# Nanobody design against a DUF3194 domain-containing protein

The target was a DUF3194 domain-containing protein from Candidatus Bathyarchaeota archaeon.

Target sequence: MEKSLPELTPERLEEICLLAEEAARNYVLSRFPAKRVENLNVIVETSVEEQLNITVEVELTLSPLMREADAKKVADEAVKHAFAEVEKYLRELK

Starting nanobody (both chains numbered sequentially): DVQLQESGGGLVQAGGSLRLSCAASGSTFSSSISGWWRQAPGKEREFVARIFPSGHTNLADSVKGRFTISIDSAENTLALQMNRLKPEDTAVYYCFALAGGDYWGQGTQVTVSS

Here is the predicted structure of the unmutated complex.
């Protein structure tokens, strides 16, 4: 017997966006002191057609003495972390 | 501007309980995600618990069944009830709120002796 999928109300969609943003931002700030972060912008979009679609984009600029590759690496990790947290949230709704 | 202030930390024996509190000015806890993170010496800051505007909560696996997070809307405070404390719970605990930006308290020390 398969479990029913959780109902994705507007409230739950808003919470998913908040969670993804918080998780991505918290990941970045756990890796770098705020003083080293010159810009951190997290953009989360959701859409529901037949299924939930989520996109998370992290724009991260570190202080000039930091490598650009480090910013890109951490931004990518932050996106992955955000998806992991959203996945956990969805599992716990059931 | 949002300001967060933690209280309730201290020294407690293993198996004991503590209740942390976080008071906010410039924002309300019920309007966005807020929570608790902790940092032990030599470790990265780690997630402990979060609460959503709906009242839904998430807890880290390591604290499920022992910790409870809640909001007192009348006092505009965020609380973390910590039961059956273990030495590995020793850390500085930080209150966090996503209120148009990232806001963190200065932290409160929790030390659990064996």
């Amino acid at each position: 017997m398969e479990k029913s999928l959780p109902e994705l109300t507007p409230e739950r969609l808003e919470e998913i966006c908040l969670l993804a943003e918080e998780a991505a931002r918290n990941y970045v700030l756990s890796r770098f002191p705020a003083k080293r972060v010159e810009n951190l912008n997290v953009i989360v979009e959701t859409s529901v057609e037949e299924q939930l679609n989520i996109t998370v984009e992290v724009e991260l600029t570190l202080s000039p003495l930091m490598r650009e590759a480090d910013a890109k690496k951490v931004a990518d990790e932050a996106v992955k972390h955000a998806f992991a947290e959203v996945e956990k949230y969805l599992r716990e709704l059931k | 501007d949002v300001q967060l202030q933690e209280s309730g930390g201290g020294l407690v024996q293993a198996g004991g309980s503590l209740r942390l509190s976080c008071a906010a000015s410039g924002s309300t806890f019920s309007s966005s995600i807020s929570g608790w993170w902790r940092q032990a010496p030599g470790k990265e800051r780690e997630f402990v618990a979060r609460i959503f505007p709906s009242g839904h909560t998430n807890l880290a696996d390591s604290v499920k069944g022992r910790f409870t997070i809640s909001i007192d809307s009348a006092e505009n405070t965020l609380a973390l009830q910590m039961n059956r404390l273990k030495p590995e719970d020793t850390a500085v605990y930080y209150c966090f709120a996503l209120a148009g930006g990232d806001y963190w308290g200065q932290g409160t020390q929790v030390t659990v002796s064996s």

All structures and effects described here came from computation, not experiment.

## Trial 1: S54→I and F96→N

Replacing the binder's S54 (CDR2) with I and F96 (CDR3) with N was predicted to be damaging relative to the starting design. S54 had hydrogen bonded to target E15, and F96 had rested against target E22. Isoleucine lacks a hydroxyl and asparagine a broad ring, so either loss could have mattered. The variant could not be placed reliably on the target.

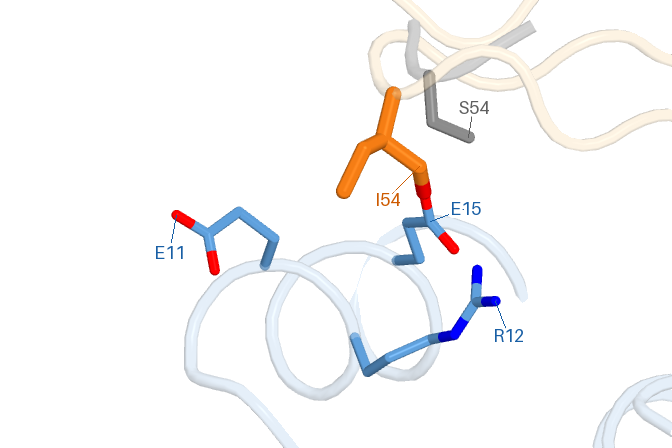
S54→I near target E11, R12 and E15, with the old side chain gray, the new one orange and target residues blue. Here and below, any dashes link polar atoms that lie close in one sampled model; the description keeps to bonds found in a majority of the models.

## Trial 2: S32→T and D102→E

S32→T in CDR1 and D102→E in CDR3 were predicted to be tolerated, with no real change. Like serine, T32 only grazed target L18. E102 kept aspartate's salt bridge to target R25 and its packing against R25 and L29. The starting design remained the current lead.

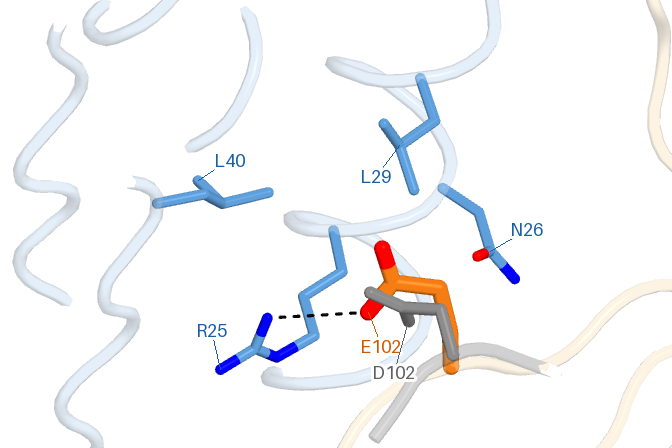
D102→E beside target R25, N26, L29 and L40.

## Trial 3: S32→V, H56→L and L98→K

The combination of S32→V, H56→L (CDR2) and L98→K (CDR3) was predicted to be damaging. H56 had leaned on target Y89, and L98 on target E21 and E22. Lysine might seem suited to those acids, but leucine may have been using the nonpolar stems of their side chains. With no dependable model of the complex, the cause stayed open.

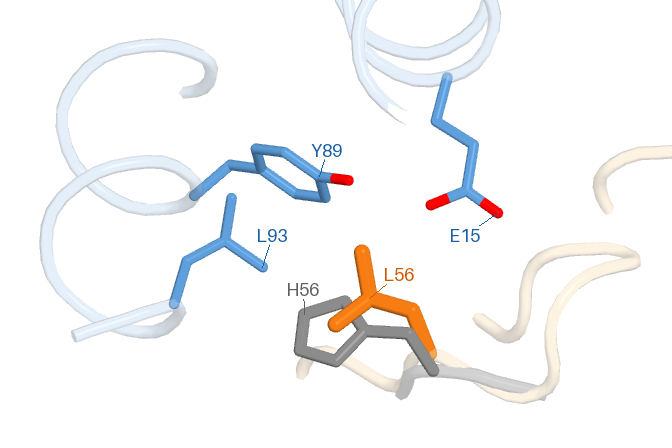
H56→L overlaid on the earlier design's pose, with target E15, Y89 and L93.

## Trial 4: F96→D

F96→D alone was predicted to be damaging, and left the binding position uncertain. Aspartate removed the ring that had lain against target E22 and would have brought a negative charge near that acid. Either effect could explain the result.

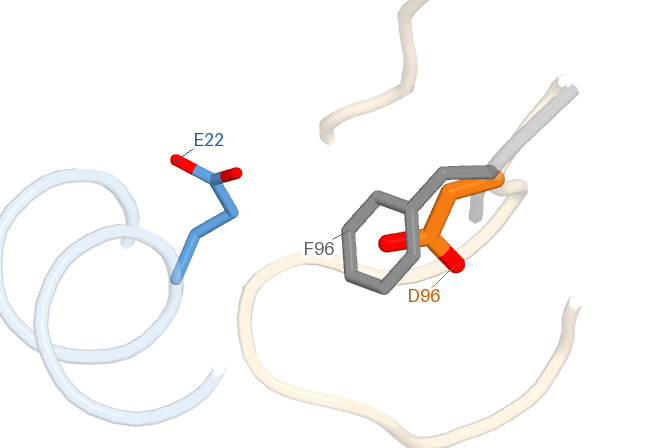
F96→D overlaid on the earlier design's pose, with target E22.

## Trial 5: I33→R, P53→R and S54→H

I33→R in CDR1, with P53→R and S54→H in CDR2, was predicted to be damaging. I33 had covered target L18, L19 and E22, while P53 also touched L18. Long, charged arginines probably suited this leucine patch poorly, despite the surrounding acids, although no trustworthy pose emerged to show it.

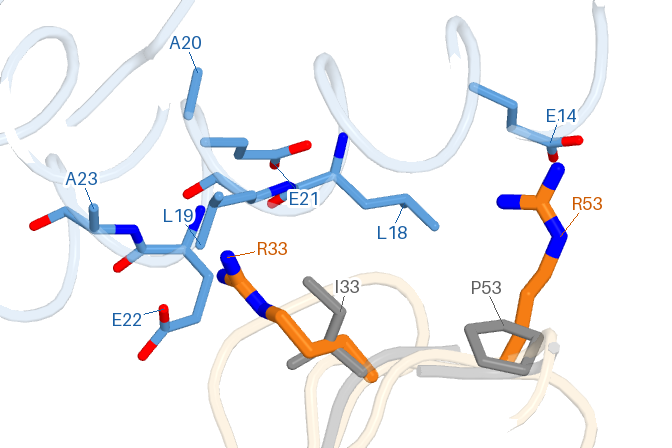
I33→R and P53→R overlaid on the earlier design's pose, with target E14 and L18 through A23.

## Trial 6: T57→Y and L98→E

Together, T57→Y in CDR2 and L98→E were predicted to be damaging, and the complex could not be modelled with confidence. T57 had made no lasting contact with the target. The likelier cause was E98, which would have set an acid against target E21 and E22, but it was not tested alone.

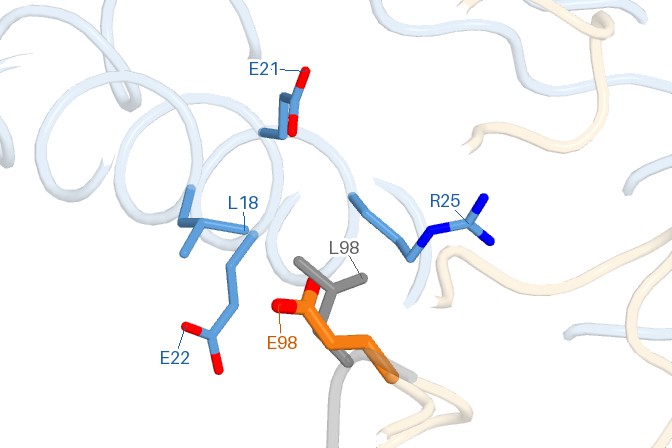
L98→E among target L18, E21, E22 and R25.

## Trial 7: S32→N

The single replacement S32→N was predicted to be damaging. Serine had only brushed target L18, yet the variant had no well-defined placement. The contacts did not explain this.

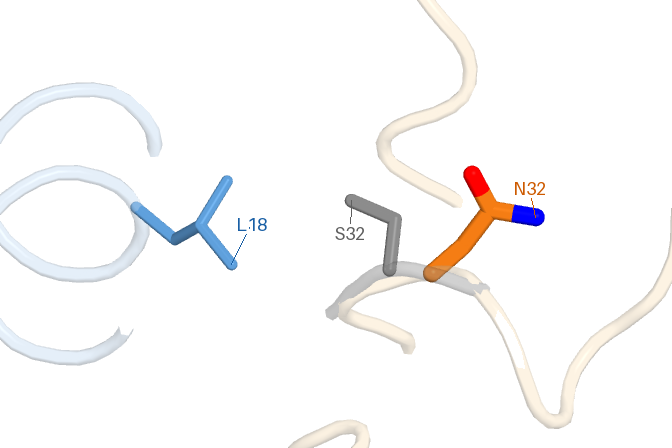
S32→N overlaid on the earlier design's pose, with target L18.

## Trial 8: I33→T, T57→N and L98→F

For I33→T, T57→N and L98→F, the predicted effect was damaging. Threonine offered less nonpolar surface to target L18 and L19, and a rigid ring at binder position 98 may have fitted poorly against target E21 and E22. No reliable pose was available to separate these possibilities.

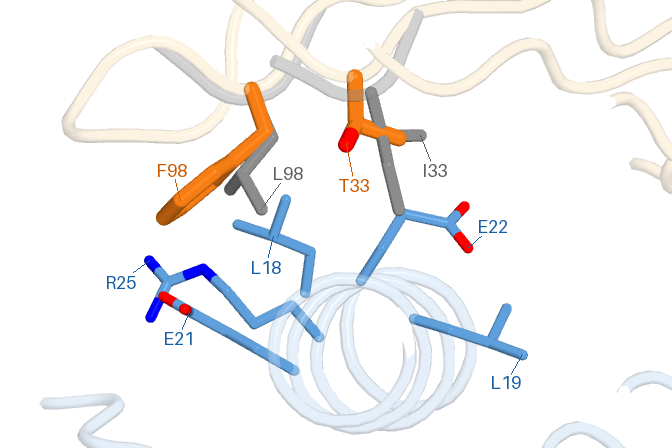
L98→F and I33→T overlaid on the earlier design's pose, with target L18, L19, E21, E22 and R25.

## Trial 9: R50→N and S54→K

The CDR2 pair R50→N and S54→K was predicted to be damaging, and its placement was unresolved. R50 had lain against target L19 and formed salt bridges with target E22 and E85. A short, neutral asparagine could not supply that charge pairing, while lysine removed the hydroxyl near target E15. Both may have contributed.

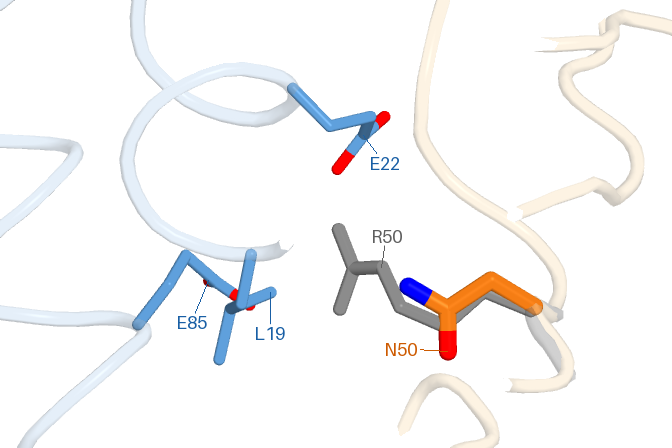
R50→N overlaid on the earlier design's pose, with target L19, E22 and E85.

## Trial 10: I33→G, F52→N and S54→H

Making I33→G, F52→N (CDR2) and S54→H at once was predicted to be damaging. The F52 ring had sat against target E15, L19 and Y89, sharing L19 with binder I33. Removing so much hydrophobic surface plausibly explained why no convincing complex was found.

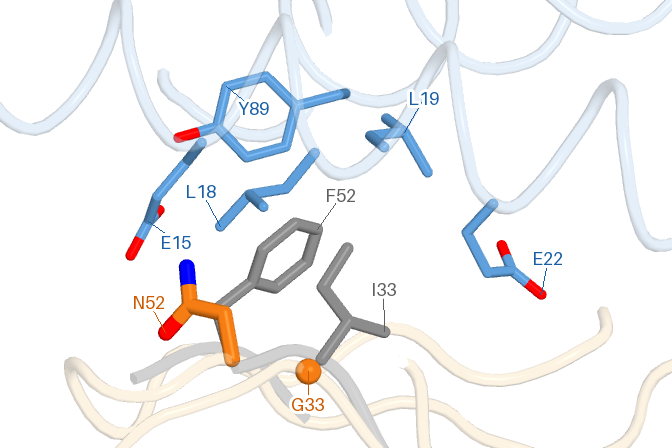
F52→N and I33→G overlaid on the earlier design's pose, with target E15, L18, L19, E22 and Y89.

## Trial 11: F52→L, S54→T and L98→V

F52→L, S54→T and L98→V were jointly predicted to be damaging, again without a dependable pose. Each kept its general chemistry, but L52 lacked the flat ring beside target Y89, T54 added a branch near target E15, and V98 had less reach toward target E21 and E22. Shape therefore seemed to matter somewhere in this set.

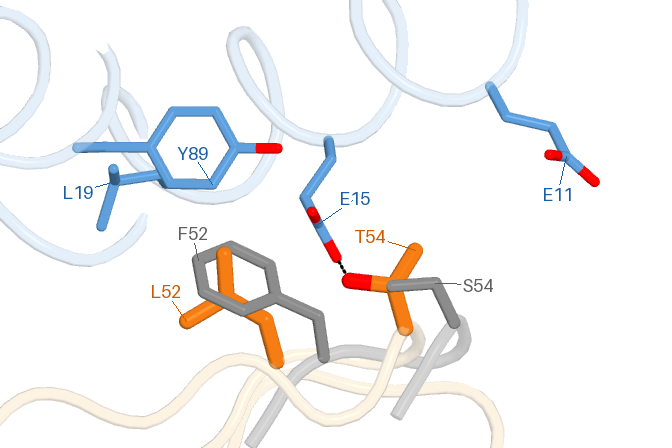
F52→L and S54→T with target E11, E15, L19 and Y89.

## Trial 12: D102→L

D102→L was predicted to be strongly advantageous. Leucine gave up the salt bridge to target R25 but packed against R25, N26 and L29. Binder L98 also reached target L18, while framework W104 lost contact with target N26. Since aspartate and glutamate had performed alike here, covering L29 and the stem of R25 with a nonpolar group was apparently worth more than pairing charges. This variant became the current lead.

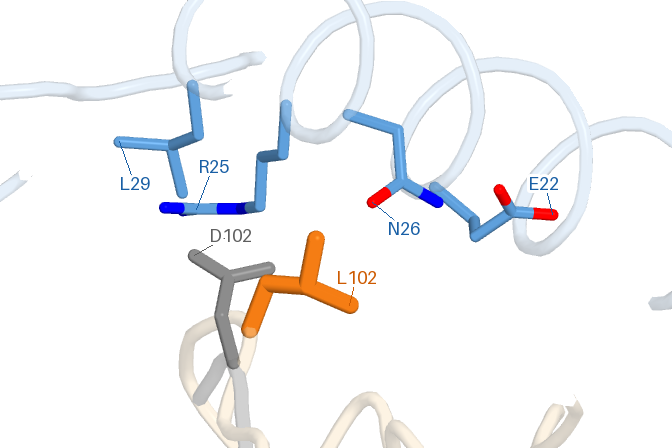
D102→L beside target E22, R25, N26 and L29.

## Trial 13: S54→H

On the current lead, S54→H was predicted to be tolerated, leaving the design about level. Histidine traded serine's hydrogen bonds to target E15 for packing against target E11. Binder H56 picked up a hydrogen bond to E15, and framework R45 one to the backbone of target L29. Meanwhile, binder I33 lost target L19, and N58 lost its hydrogen bond to target E92. Gains and losses appeared to cancel, and S54 was kept.

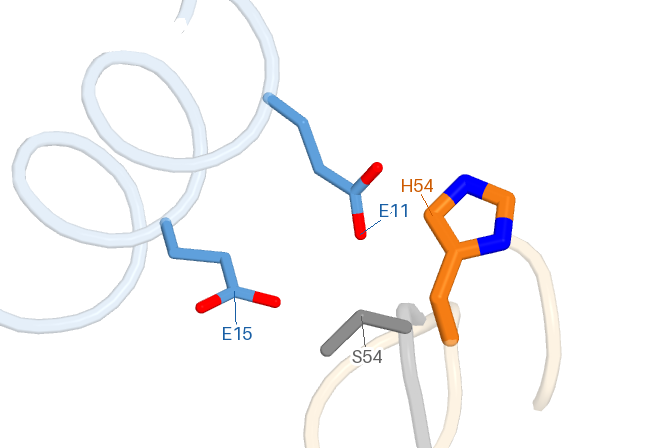
S54→H with target E11 and E15.

## Trial 14: R50→H and N58→R

R50→H and N58→R, both in CDR2, were predicted to be advantageous. H50 gave up arginine's salt bridges and only skimmed target L19 and E22. R58, where asparagine had hydrogen bonded to target E92, formed salt bridges with E85 and E92 and lay against L19 and Y89. It seemed to take over much of R50's role from a new position.

Binder W37 gained a hydrogen bond to target E22, and H56 bonded to and packed against E15. S54 lost its backbone hydrogen bond to E15, and L98 its contact with L18. Both replacements entered the current lead.

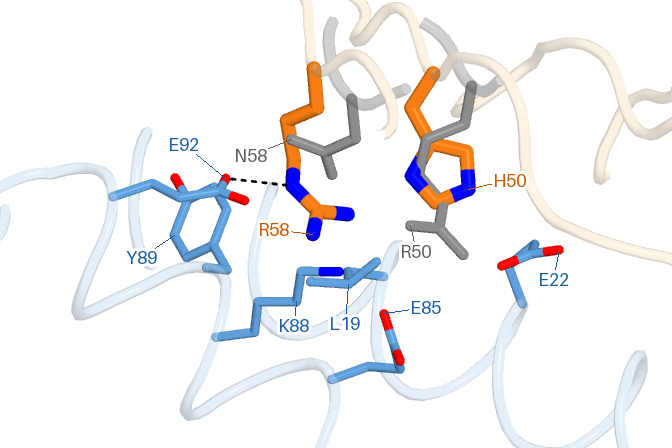
N58→R and R50→H with target L19, E22, E85, K88, Y89 and E92.

## Trial 15: F29→L, I33→L and S54→K

F29→L and I33→L in CDR1, combined with S54→K, were predicted to be severely damaging. The binder shifted on the target. L33 kept target L18 but lost L19 and E22, and K54 held neither of serine's partners, E11 and E15. Binder W37 came away from E22 and N26, and R58 from Y89. Binder position 29 had no stable target contact before or after, though it might have shaped the loop. No single replacement could be blamed.

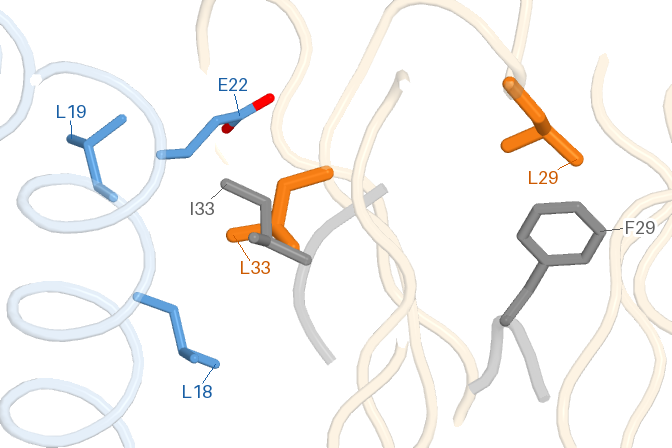
I33→L and F29→L, shown with target L18, L19 and E22.

## Trial 16: R58→T

By itself, R58→T was predicted to be highly damaging, and no credible pose remained. Threonine had neither the charge to pair with target E85 and E92 nor the length to lie along L19 and Y89. This suggested that the design depended on R58, at least with R50 gone.

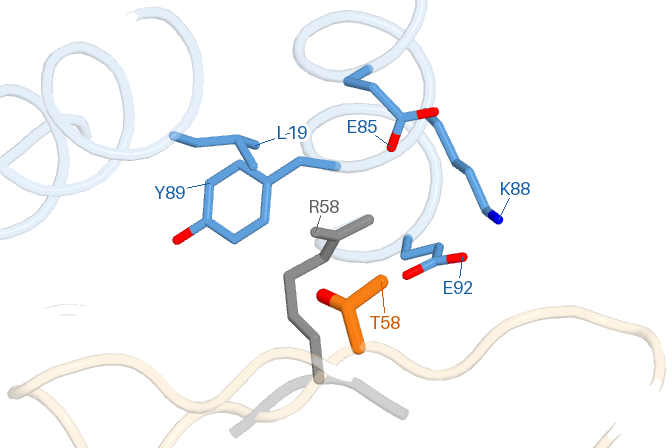
R58→T with target L19, E85, K88, Y89 and E92.

## Trial 17: I33→L and L102→E

Pairing I33→L with L102→E was predicted to be damaging. L33 retained target L18 and E22 but not L19. E102 touched target E22, R25 and N26 and hydrogen bonded to the N26 backbone, but it put its charge close to E22 and formed no salt bridge with R25. Both it and binder W104 lost contact with target L29. Repulsion and the uncovered leucine were plausible causes, consistent with trial 12.

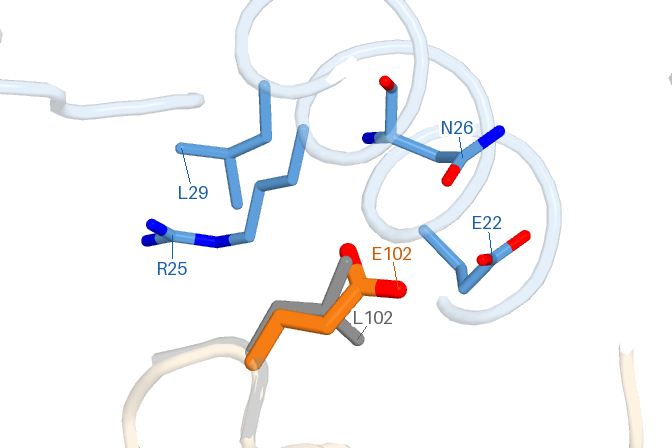
L102→E beside target E22, R25, N26 and L29.

## Trial 18: I33→L, S34→T and F96→W

I33→L and S34→T in CDR1, together with F96→W, were predicted to be advantageous. W96 rested against target E22 as phenylalanine had, with a larger ring. L33 again contacted L18 and E22 without L19, and binder position 34 still had no persistent target contact. Binder F52 gained L18, and L98 gained L18 and E22, while W37 lost its hydrogen bond to E22 and R58 its packing on L19.

Closer packing around L18 and E22 may explain the gain, but no replacement was isolated. All three were kept, and their success suggested that L33 alone had not caused the setbacks in trials 15 and 17.

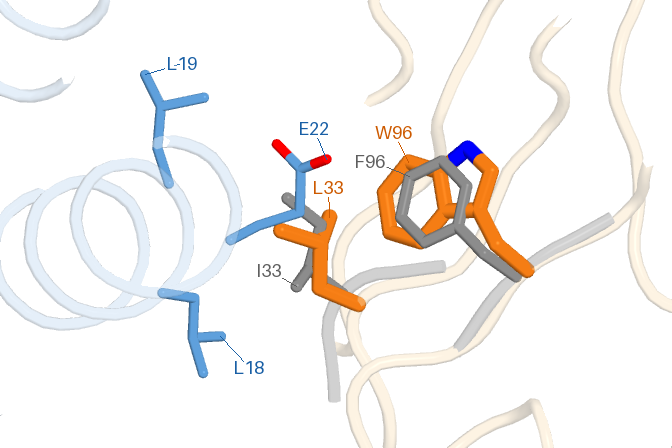
I33→L and F96→W with target L18, L19 and E22.

## Final design

The best design came from trial 18 and carried I33→L, S34→T, R50→H, N58→R, F96→W and D102→L. It was predicted to be far better than the start, with a confidently modelled interface.

Final sequence: DVQLQESGGGLVQAGGSLRLSCAASGSTFSSSLTGWWRQAPGKEREFVAHIFPSGHTRLADSVKGRFTISIDSAENTLALQMNRLKPEDTAVYYCWALAGGLYWGQGTQVTVSS

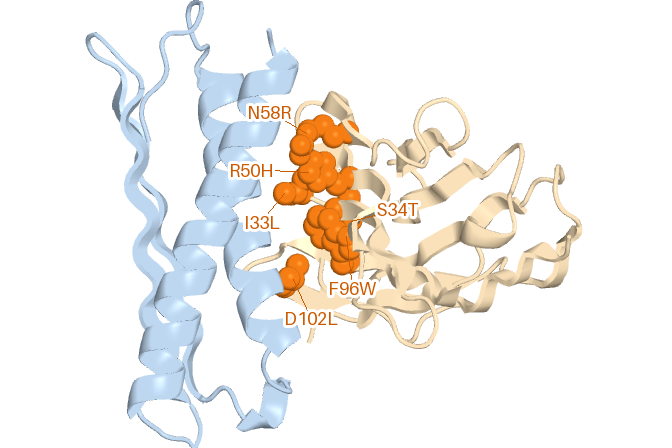
The final complex, with the target pale blue, the binder pale orange and side chains differing from the start as orange spheres.

## What this target wants from a binder

The predictions favored nonpolar cover for a helical surface rich in glutamates. Binder L33, F52, P53 and L98 gathered around target L18, with F52 also reaching L19 and Y89, and aromatic W96 lying against E22. The clearest single gain was leucine at binder position 102, against target R25, N26 and L29. Framework W37 and R45 met N26, and W104 met L29.

Polar groups were favored at specific sites: a long, positive R58 beside target Y89 and E92, and hydrogen bonding from S54 to target E11 and E15 and from H56 to E15. Histidine was also tolerated at position 54.

The predictions argued against acids near target E22 at binder positions 96, 98 and 102, threonine at 58 and asparagine at 32. Shrinking or charging the hydrophobic residues at 33, 52, 53 and 98 was also disfavored, as was lysine at 54, though those were only tested in combinations.